# Side-chain replacements in a nanobody against an Ldh family oxidoreductase

The target was an Ldh family oxidoreductase: MALESFKAQISLLLEEMVNQPEDQHEIQEQLREKLREMRAMGLPLPADLVELEKRLDDDFYAAGT

Starting nanobody, numbered sequentially along the chain: QVQLQESGGGSVQAGGSLRLSCVASGSIGGLGMRDWYRQAPGKQRELVAGIDSDGTTEYGDFVKGRFTISRDNAKNTVYLQMDSLKPEDTAVYYCAALAFSDPRPIYQYWGHGTQVTVSS

Computed backbone of the complex, before any changes:
Amino acid sequence: MALESFKAQISLLLEEMVNQPEDQHEIQEQLREKLREMRAMGLPLPADLVELEKRLDDDFYAAGT
Amino acid sequence: QVQLQESGGGSVQAGGSLRLSCVASGSIGGLGMRDWYRQAPGKQRELVAGIDSDGTTEYGDFVKGRFTISRDNAKNTVYLQMDSLKPEDTAVYYCAALAFSDPRPIYQYWGHGTQVTVSS
Repeated sequence: MALESFKAQISLLLEEMVNQPEDQHEIQEQLREKLREMRAMGLPLPADLVELEKRLDDDFYAAGT
Repeated sequence: QVQLQESGGGSVQAGGSLRLSCVASGSIGGLGMRDWYRQAPGKQRELVAGIDSDGTTEYGDFVKGRFTISRDNAKNTVYLQMDSLKPEDTAVYYCAALAFSDPRPIYQYWGHGTQVTVSS
């Protein structure tokens, strides 16, 4: 799966999170999984996706874990 | 709030060129990655091109060197230069921007889209 395909899926998930805030936790987990898949394939994450990953970790951590 | 407005769409013959613009306005200080997507009727939205805050670019496989994304930070504008257009490029083209510095930690904004039509 190419980098552009992962970005398109991430963009869709971000749109869903805005439109369906009740599903935010599930959508955040899907975002984390996509970023993990990109790293596992050896794809270099652009700086803005690294920042997204950090922000997702902050939200997860703030939820008490 | 951030607003994105696309312009530059229209009708051209196959082999022609168009230049799309996406102007960002509002509280733009936290904007990062900016992308162009397209969607044709009955098809899924697909990434055309993206440019990161550090200037790194990427393109969808179908672009094959025909399109170029660029940015003018002074005008808060992202461009998509489209050359060697094909009828298959006919779609609504959308601008998107990822934002991080806002009361919400993660936010993506979308423009309203601009129609590109390529005739054979």

All structures and outcomes described here were predicted by computation, and none was measured in an experiment.

1. Phe100Glu, in CDR3, weakened predicted binding. The phenylalanine had rested against Asp48, Glu51, Leu52 and Arg55 on a target helix, whereas the mutant could not be placed reliably on the target. Trading a broad ring for a carboxylate probably cost nonpolar contact and brought a negative charge toward an acidic patch. The starting design remained the current lead.

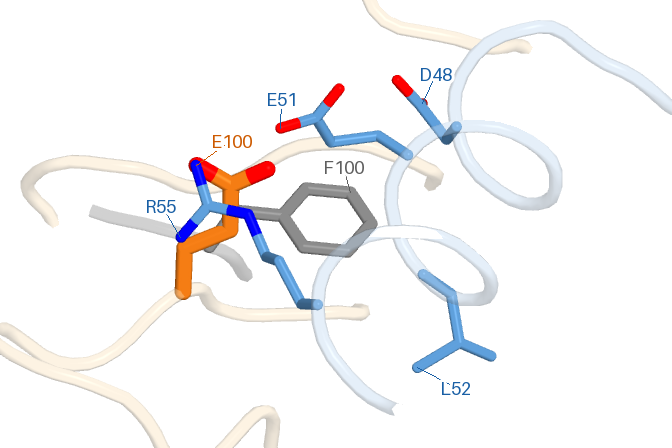
Phe100Glu beside target Asp48, Glu51, Leu52 and Arg55, with the old side chain in gray, the new one in orange and target residues in blue. Each close-up shows one of several predicted models, with close polar atoms joined by dashes; a bond that most other predictions lack is treated as absent in the text.

2. Ser53Lys, in CDR2, was predicted to be harmful and was dropped. Serine had hydrogen-bonded to target Asp48 through both its backbone and its hydroxyl. Although lysine might in principle pair with that aspartate, no dependable complex emerged, suggesting that a short polar group suited the site better than a long charged one.

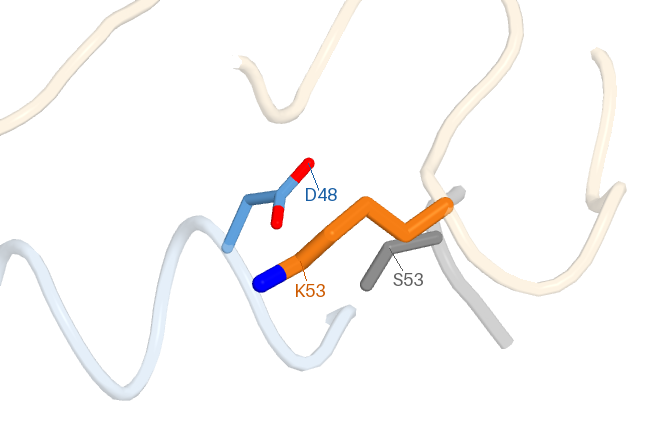
Ser53Lys with target Asp48.

3. Glu58Asp in CDR2 and Gln108Tyr in CDR3 together made predicted binding much stronger. The shorter Asp58 kept the salt bridge to target Lys7 but gave up contact with target Leu3. Tyr108 preserved glutamine's hydrogen bond to target Ser11 and its packing against Ser11 and Leu14, while also reaching Glu15. Binder Leu98 gained contact with target Leu14 as well. The ring may have covered this helix more fully, but neither replacement was tested alone. Both were carried into the current lead.

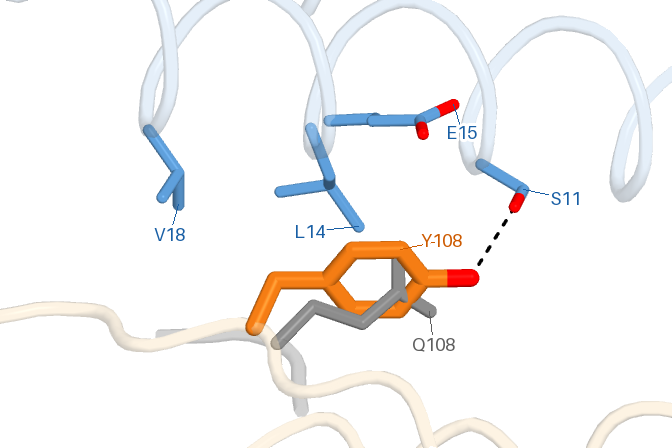
Gln108Tyr with target Ser11, Leu14, Glu15 and Val18.

4. With Gly30Tyr in CDR1, the nanobody was expected to be a much weaker binder, and the current lead stood. Glycine had made no lasting contact with the target, and the mutant's placement was uncertain, so the contacts did not explain the loss in this background.

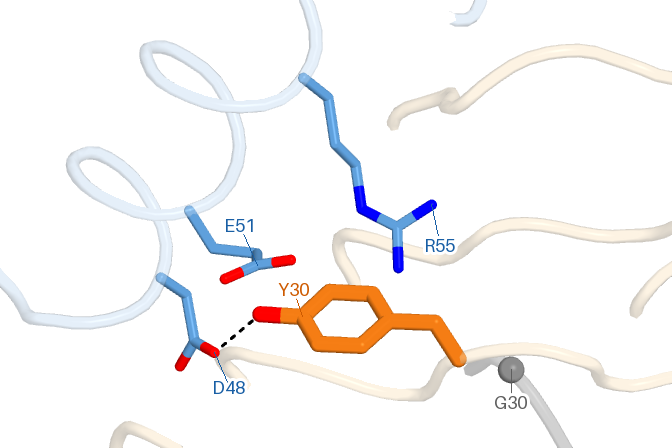
Gly30Tyr with target Asp48, Glu51 and Arg55.

5. The CDR3 pair Phe100Tyr and Tyr108His was predicted to be very harmful. Phe100 had lain against target Glu51, Leu52 and Arg55, and Tyr108 against target Ser11, Leu14 and Glu15. The mutant had no well-defined binding mode and was discarded. The added hydroxyl at 100, the smaller ring at 108, or both could have disturbed the packing.

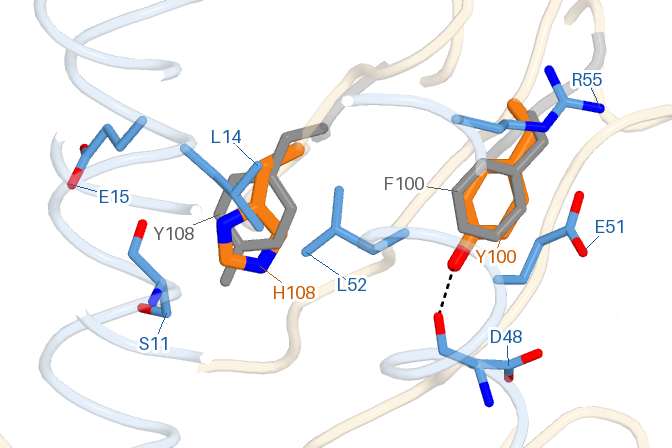
Phe100Tyr and Tyr108His with target Ser11, Leu14, Glu15, Asp48, Glu51, Leu52 and Arg55.

6. Ile106Leu, in CDR3, left predicted binding much weaker. Isoleucine had fitted against target Met17, Leu52, Arg55 and Leu56, a largely nonpolar patch, but its isomer gave no reliable complex. Since the two differ mainly in where they branch, shape probably mattered beyond hydrophobicity. Ile106 was retained.

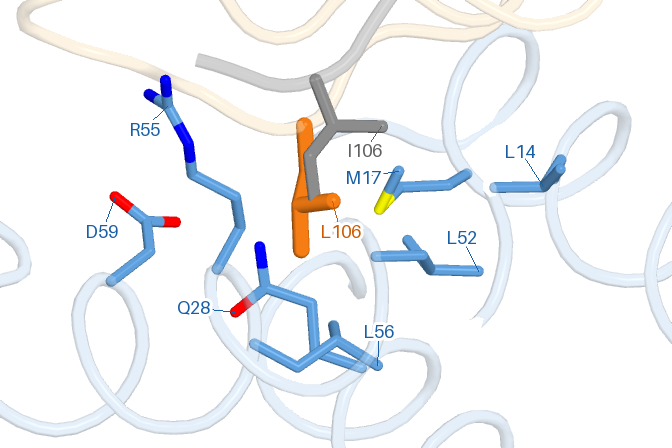
Ile106Leu with target Leu14, Met17, Gln28, Leu52, Arg55, Leu56 and Asp59.

7. The CDR3 mutant Leu98Met was expected to bind much more weakly than the current lead and was set aside. Leu98 had touched target Leu14, while methionine's contacts could not be assigned with confidence. A compact, branched side chain may have supported this hydrophobic contact better than a flexible, linear one.

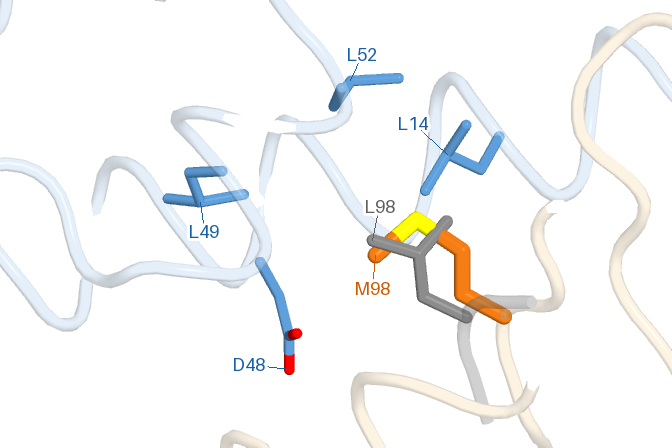
Leu98Met with target Leu14, Asp48, Leu49 and Leu52.

8. Combining Asp52Glu in CDR2 with Ser101Pro in CDR3 was predicted to be harmful. Asp52 had hydrogen-bonded to the backbone of target Ala47 and Asp48. The longer glutamate lost those bonds and formed a salt bridge with target Lys7, yet stayed near the like charge of Asp48. Pro101 kept serine's backbone hydrogen bond to target Arg55, and binder Phe100 and Ile106 gained backbone bonds to target Arg55 and Tyr61, respectively. These gains apparently did not compensate, although the loss could not be assigned to either replacement. Neither was kept.

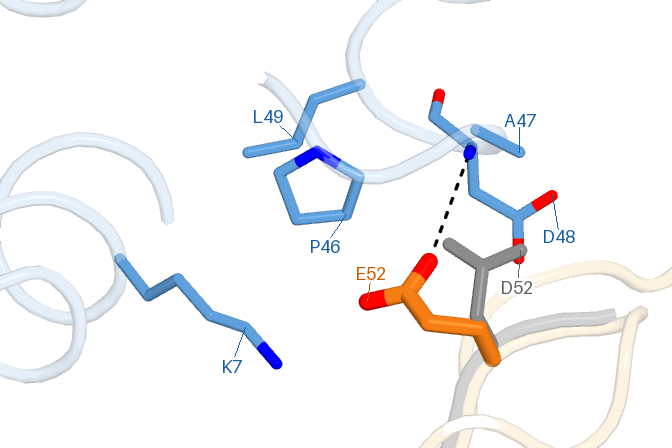
Asp52Glu with target Lys7, Pro46, Ala47, Asp48 and Leu49.

9. Tyr59Phe, which removed a hydroxyl in CDR2, strengthened predicted binding and became part of the current lead. Both rings only grazed target Glu4. Binder Asp54 gained contact with target Ala47, perhaps through a small shift of the loop, but the contacts at position 59 itself offered no explanation.

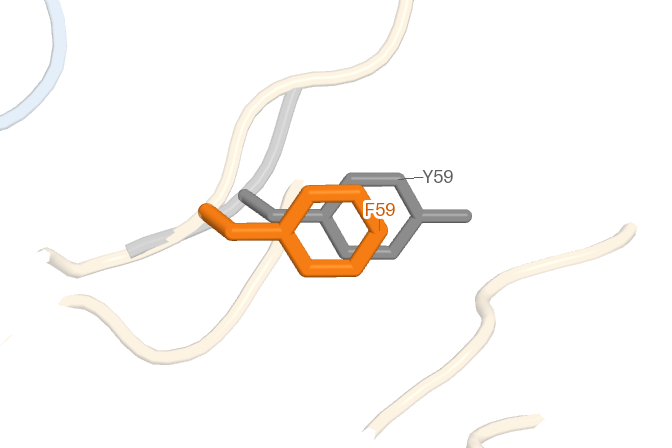
Tyr59Phe, with no target residue near enough to be drawn.

10. When Phe59Leu in CDR2 was paired with Ser101Met in CDR3, predicted binding was much weaker. Locally little changed: Leu59 still brushed target Glu4, and Met101 kept the backbone bond to target Arg55. Elsewhere, binder Met33, Asp35 and Tyr37 lost interactions with target Lys7, including the Asp35 salt bridge. Asp35 and Tyr37 gained hydrogen bonds to target Ser11, and binder Leu47 met target Ala8. The looser hold on Lys7 may have been costly, whichever replacement caused it, and both were rejected.

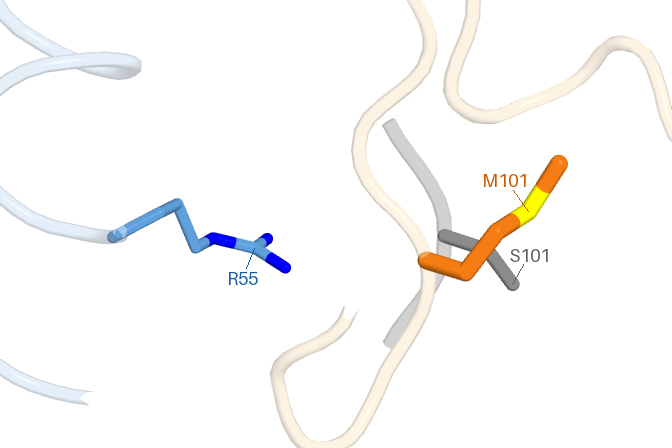
Ser101Met with target Arg55.

11. Asp52Ser, in CDR2, was predicted to be harmful and was not adopted. Serine removed the like charge near target Asp48, but it only skimmed Pro46 and Asp48 and lacked aspartate's hydrogen bonds to the target backbone. Relief of repulsion was seemingly not enough when so little contact remained.

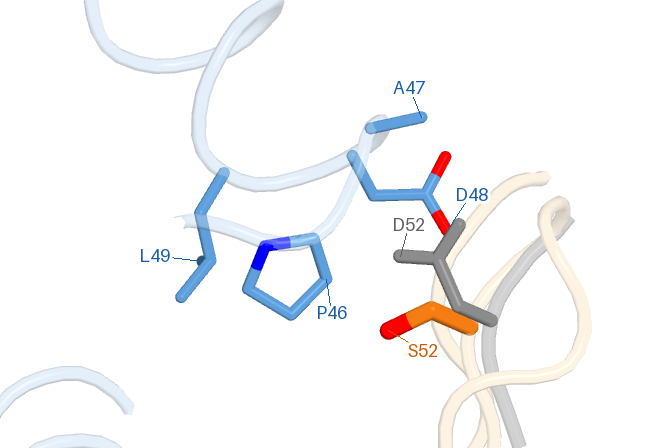
Asp52Ser with target Pro46, Ala47, Asp48 and Leu49.

12. The mutant carrying Asp52Gln in CDR2 and Phe100Gln in CDR3 was expected to be a much weaker binder. It gave up the aspartate bonded to the backbone of target Ala47 and Asp48 as well as the ring covering target Glu51, Leu52 and Arg55, and no trustworthy complex resulted. Loss of the ring was a plausible cause, as in mutant 1, but was not isolated here. The current lead was unchanged.

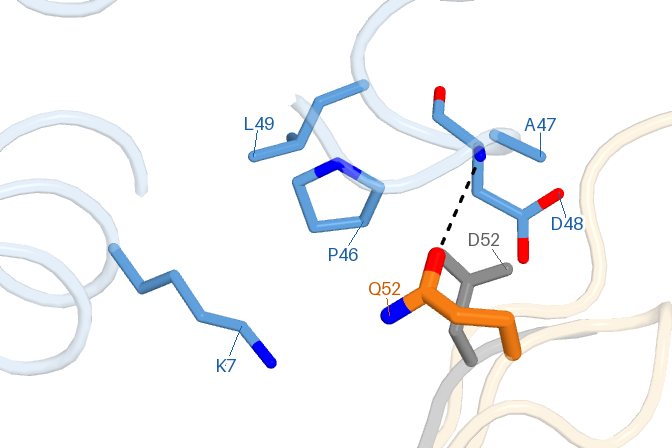
Asp52Gln with target Lys7, Pro46, Ala47, Asp48 and Leu49.

13. Ser53His, in CDR2, was predicted to be very harmful. Serine's hydrogen bonds to target Asp48 gave way to an uncertain binding mode. Taken with the lysine in mutant 2, this suggested that the close approach to Asp48 left little room for a larger side chain. Ser53 stayed.

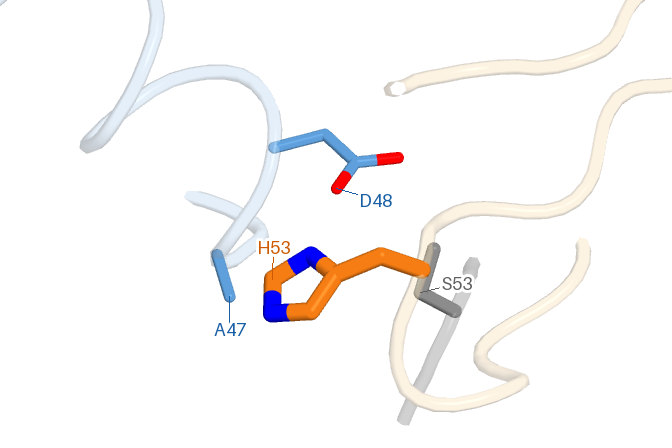
Ser53His with target Ala47 and Asp48.

14. Phe59Tyr in CDR2 together with Tyr108His in CDR3 greatly weakened predicted binding, and neither was retained. Position 59 remained at the fringe of target Glu4. His108 still lay against target Ser11 and Leu14 but lost the hydrogen bond to Ser11 and the contact with Glu15. Binder Leu98 and Ile106 also parted from target Leu14 and Met17, respectively. Undoing mutant 9 probably explained some of the decline, and the smaller ring at 108 may have added to it.

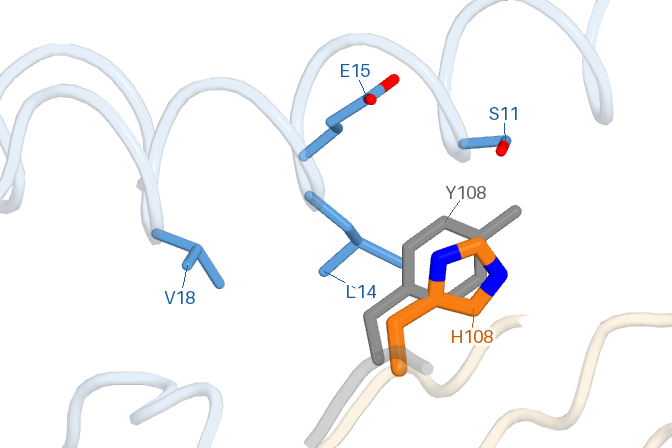
Tyr108His with target Ser11, Leu14, Glu15 and Val18.

15. Asp52Leu, in CDR2, was predicted to be helpful and entered the current lead. Leucine gave up aspartate's hydrogen bonds to the target backbone, removed the charge near target Asp48, and packed against target Lys7, Pro46 and Leu49. Binder Met33 traded packing against target Asp48 and Leu49 for Ser11. Binder Asp35 gained a hydrogen bond to that serine, and Tyr37 switched its bond from the backbone of target Lys7 to that of Ser11. The contrast with Asp52Ser suggested that removing the charge paid off when nonpolar bulk filled the site.

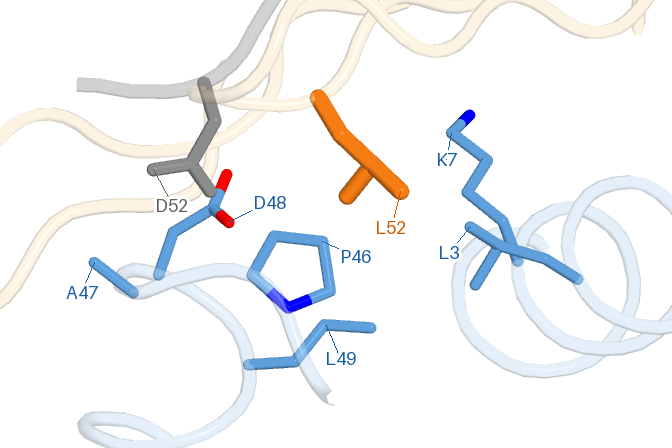
Asp52Leu with target Leu3, Lys7, Pro46, Ala47, Asp48 and Leu49.

16. Gly30Tyr in CDR1 with Pro105Gly in CDR3 gave a mutant expected to be a stronger binder, and both were kept. Where Gly30 had made no steady contact, Tyr30 hydrogen-bonded to the backbone of target Asp48 and lay against Asp48 and Glu51. Pro105 had scarcely reached target Arg55, whereas Gly105 formed a backbone hydrogen bond to it. Binder Asp102 exchanged its salt bridge with Arg55 for a backbone bond, and Ser101 lost its own bond to that arginine. Binder Met33 gained contact with target Ile10, and Ser53 bonded to the backbone of target Ala47. Gly30Tyr alone had been predicted to be very harmful in mutant 4, so its effect seemed to depend on context. A more flexible CDR3 may have accommodated it, but positions 52 and 59 had also changed in between.

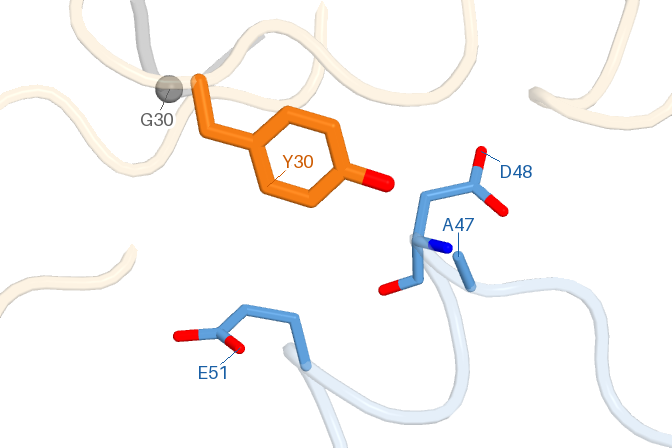
Gly30Tyr with target Ala47, Asp48 and Glu51.

Mutant 16 was the best design overall, with much stronger predicted binding than the starting nanobody. It carried Gly30Tyr, Asp52Leu, Glu58Asp, Tyr59Phe, Pro105Gly and Gln108Tyr.

Final sequence: QVQLQESGGGSVQAGGSLRLSCVASGSIGYLGMRDWYRQAPGKQRELVAGILSDGTTDFGDFVKGRFTISRDNAKNTVYLQMDSLKPEDTAVYYCAALAFSDPRGIYYYWGHGTQVTVSS

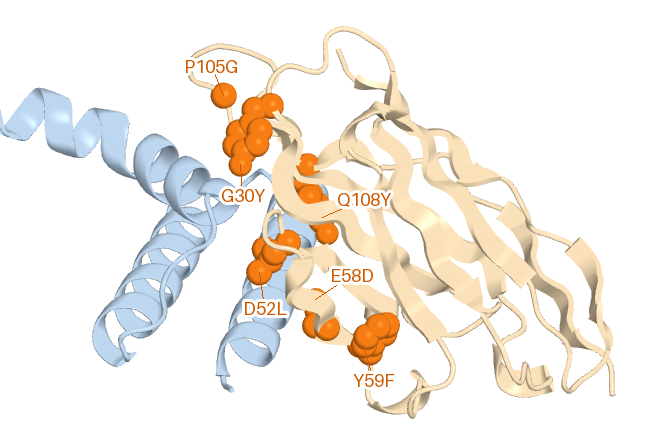
The final complex, with the target in pale blue, the binder in pale orange and side chains that differ from the start as orange spheres.

The predictions favored a binder that engaged two helical stretches of this target. Along the first, binder Asp35 and Asp58 paired with target Lys7, and binder Arg45 with target Glu15, while a branched Leu98 and a large aromatic Tyr108 covered target Leu14. Around the second, the preferred binder had a nonpolar leucine at 52 beside target Pro46 and Leu49, and a small serine at 53 bonded to target Asp48. Binder Phe100 and Ile106 lay against target Leu52 and Arg55, with the CDR3 backbone hydrogen-bonding to that arginine. Phenylalanine was preferred at 59, and Tyr30 was favored only in the design that also carried Gly105.

The predictions argued against bulky residues at binder position 53, serine at 52 and a negative charge at 100. Histidine at 108 and more polar substitutes for Phe100 also fared poorly in double mutants. Even conservative replacements at 98 and 106 were disfavored, suggesting that these nonpolar contacts needed side chains of the right shape as well as the right chemistry.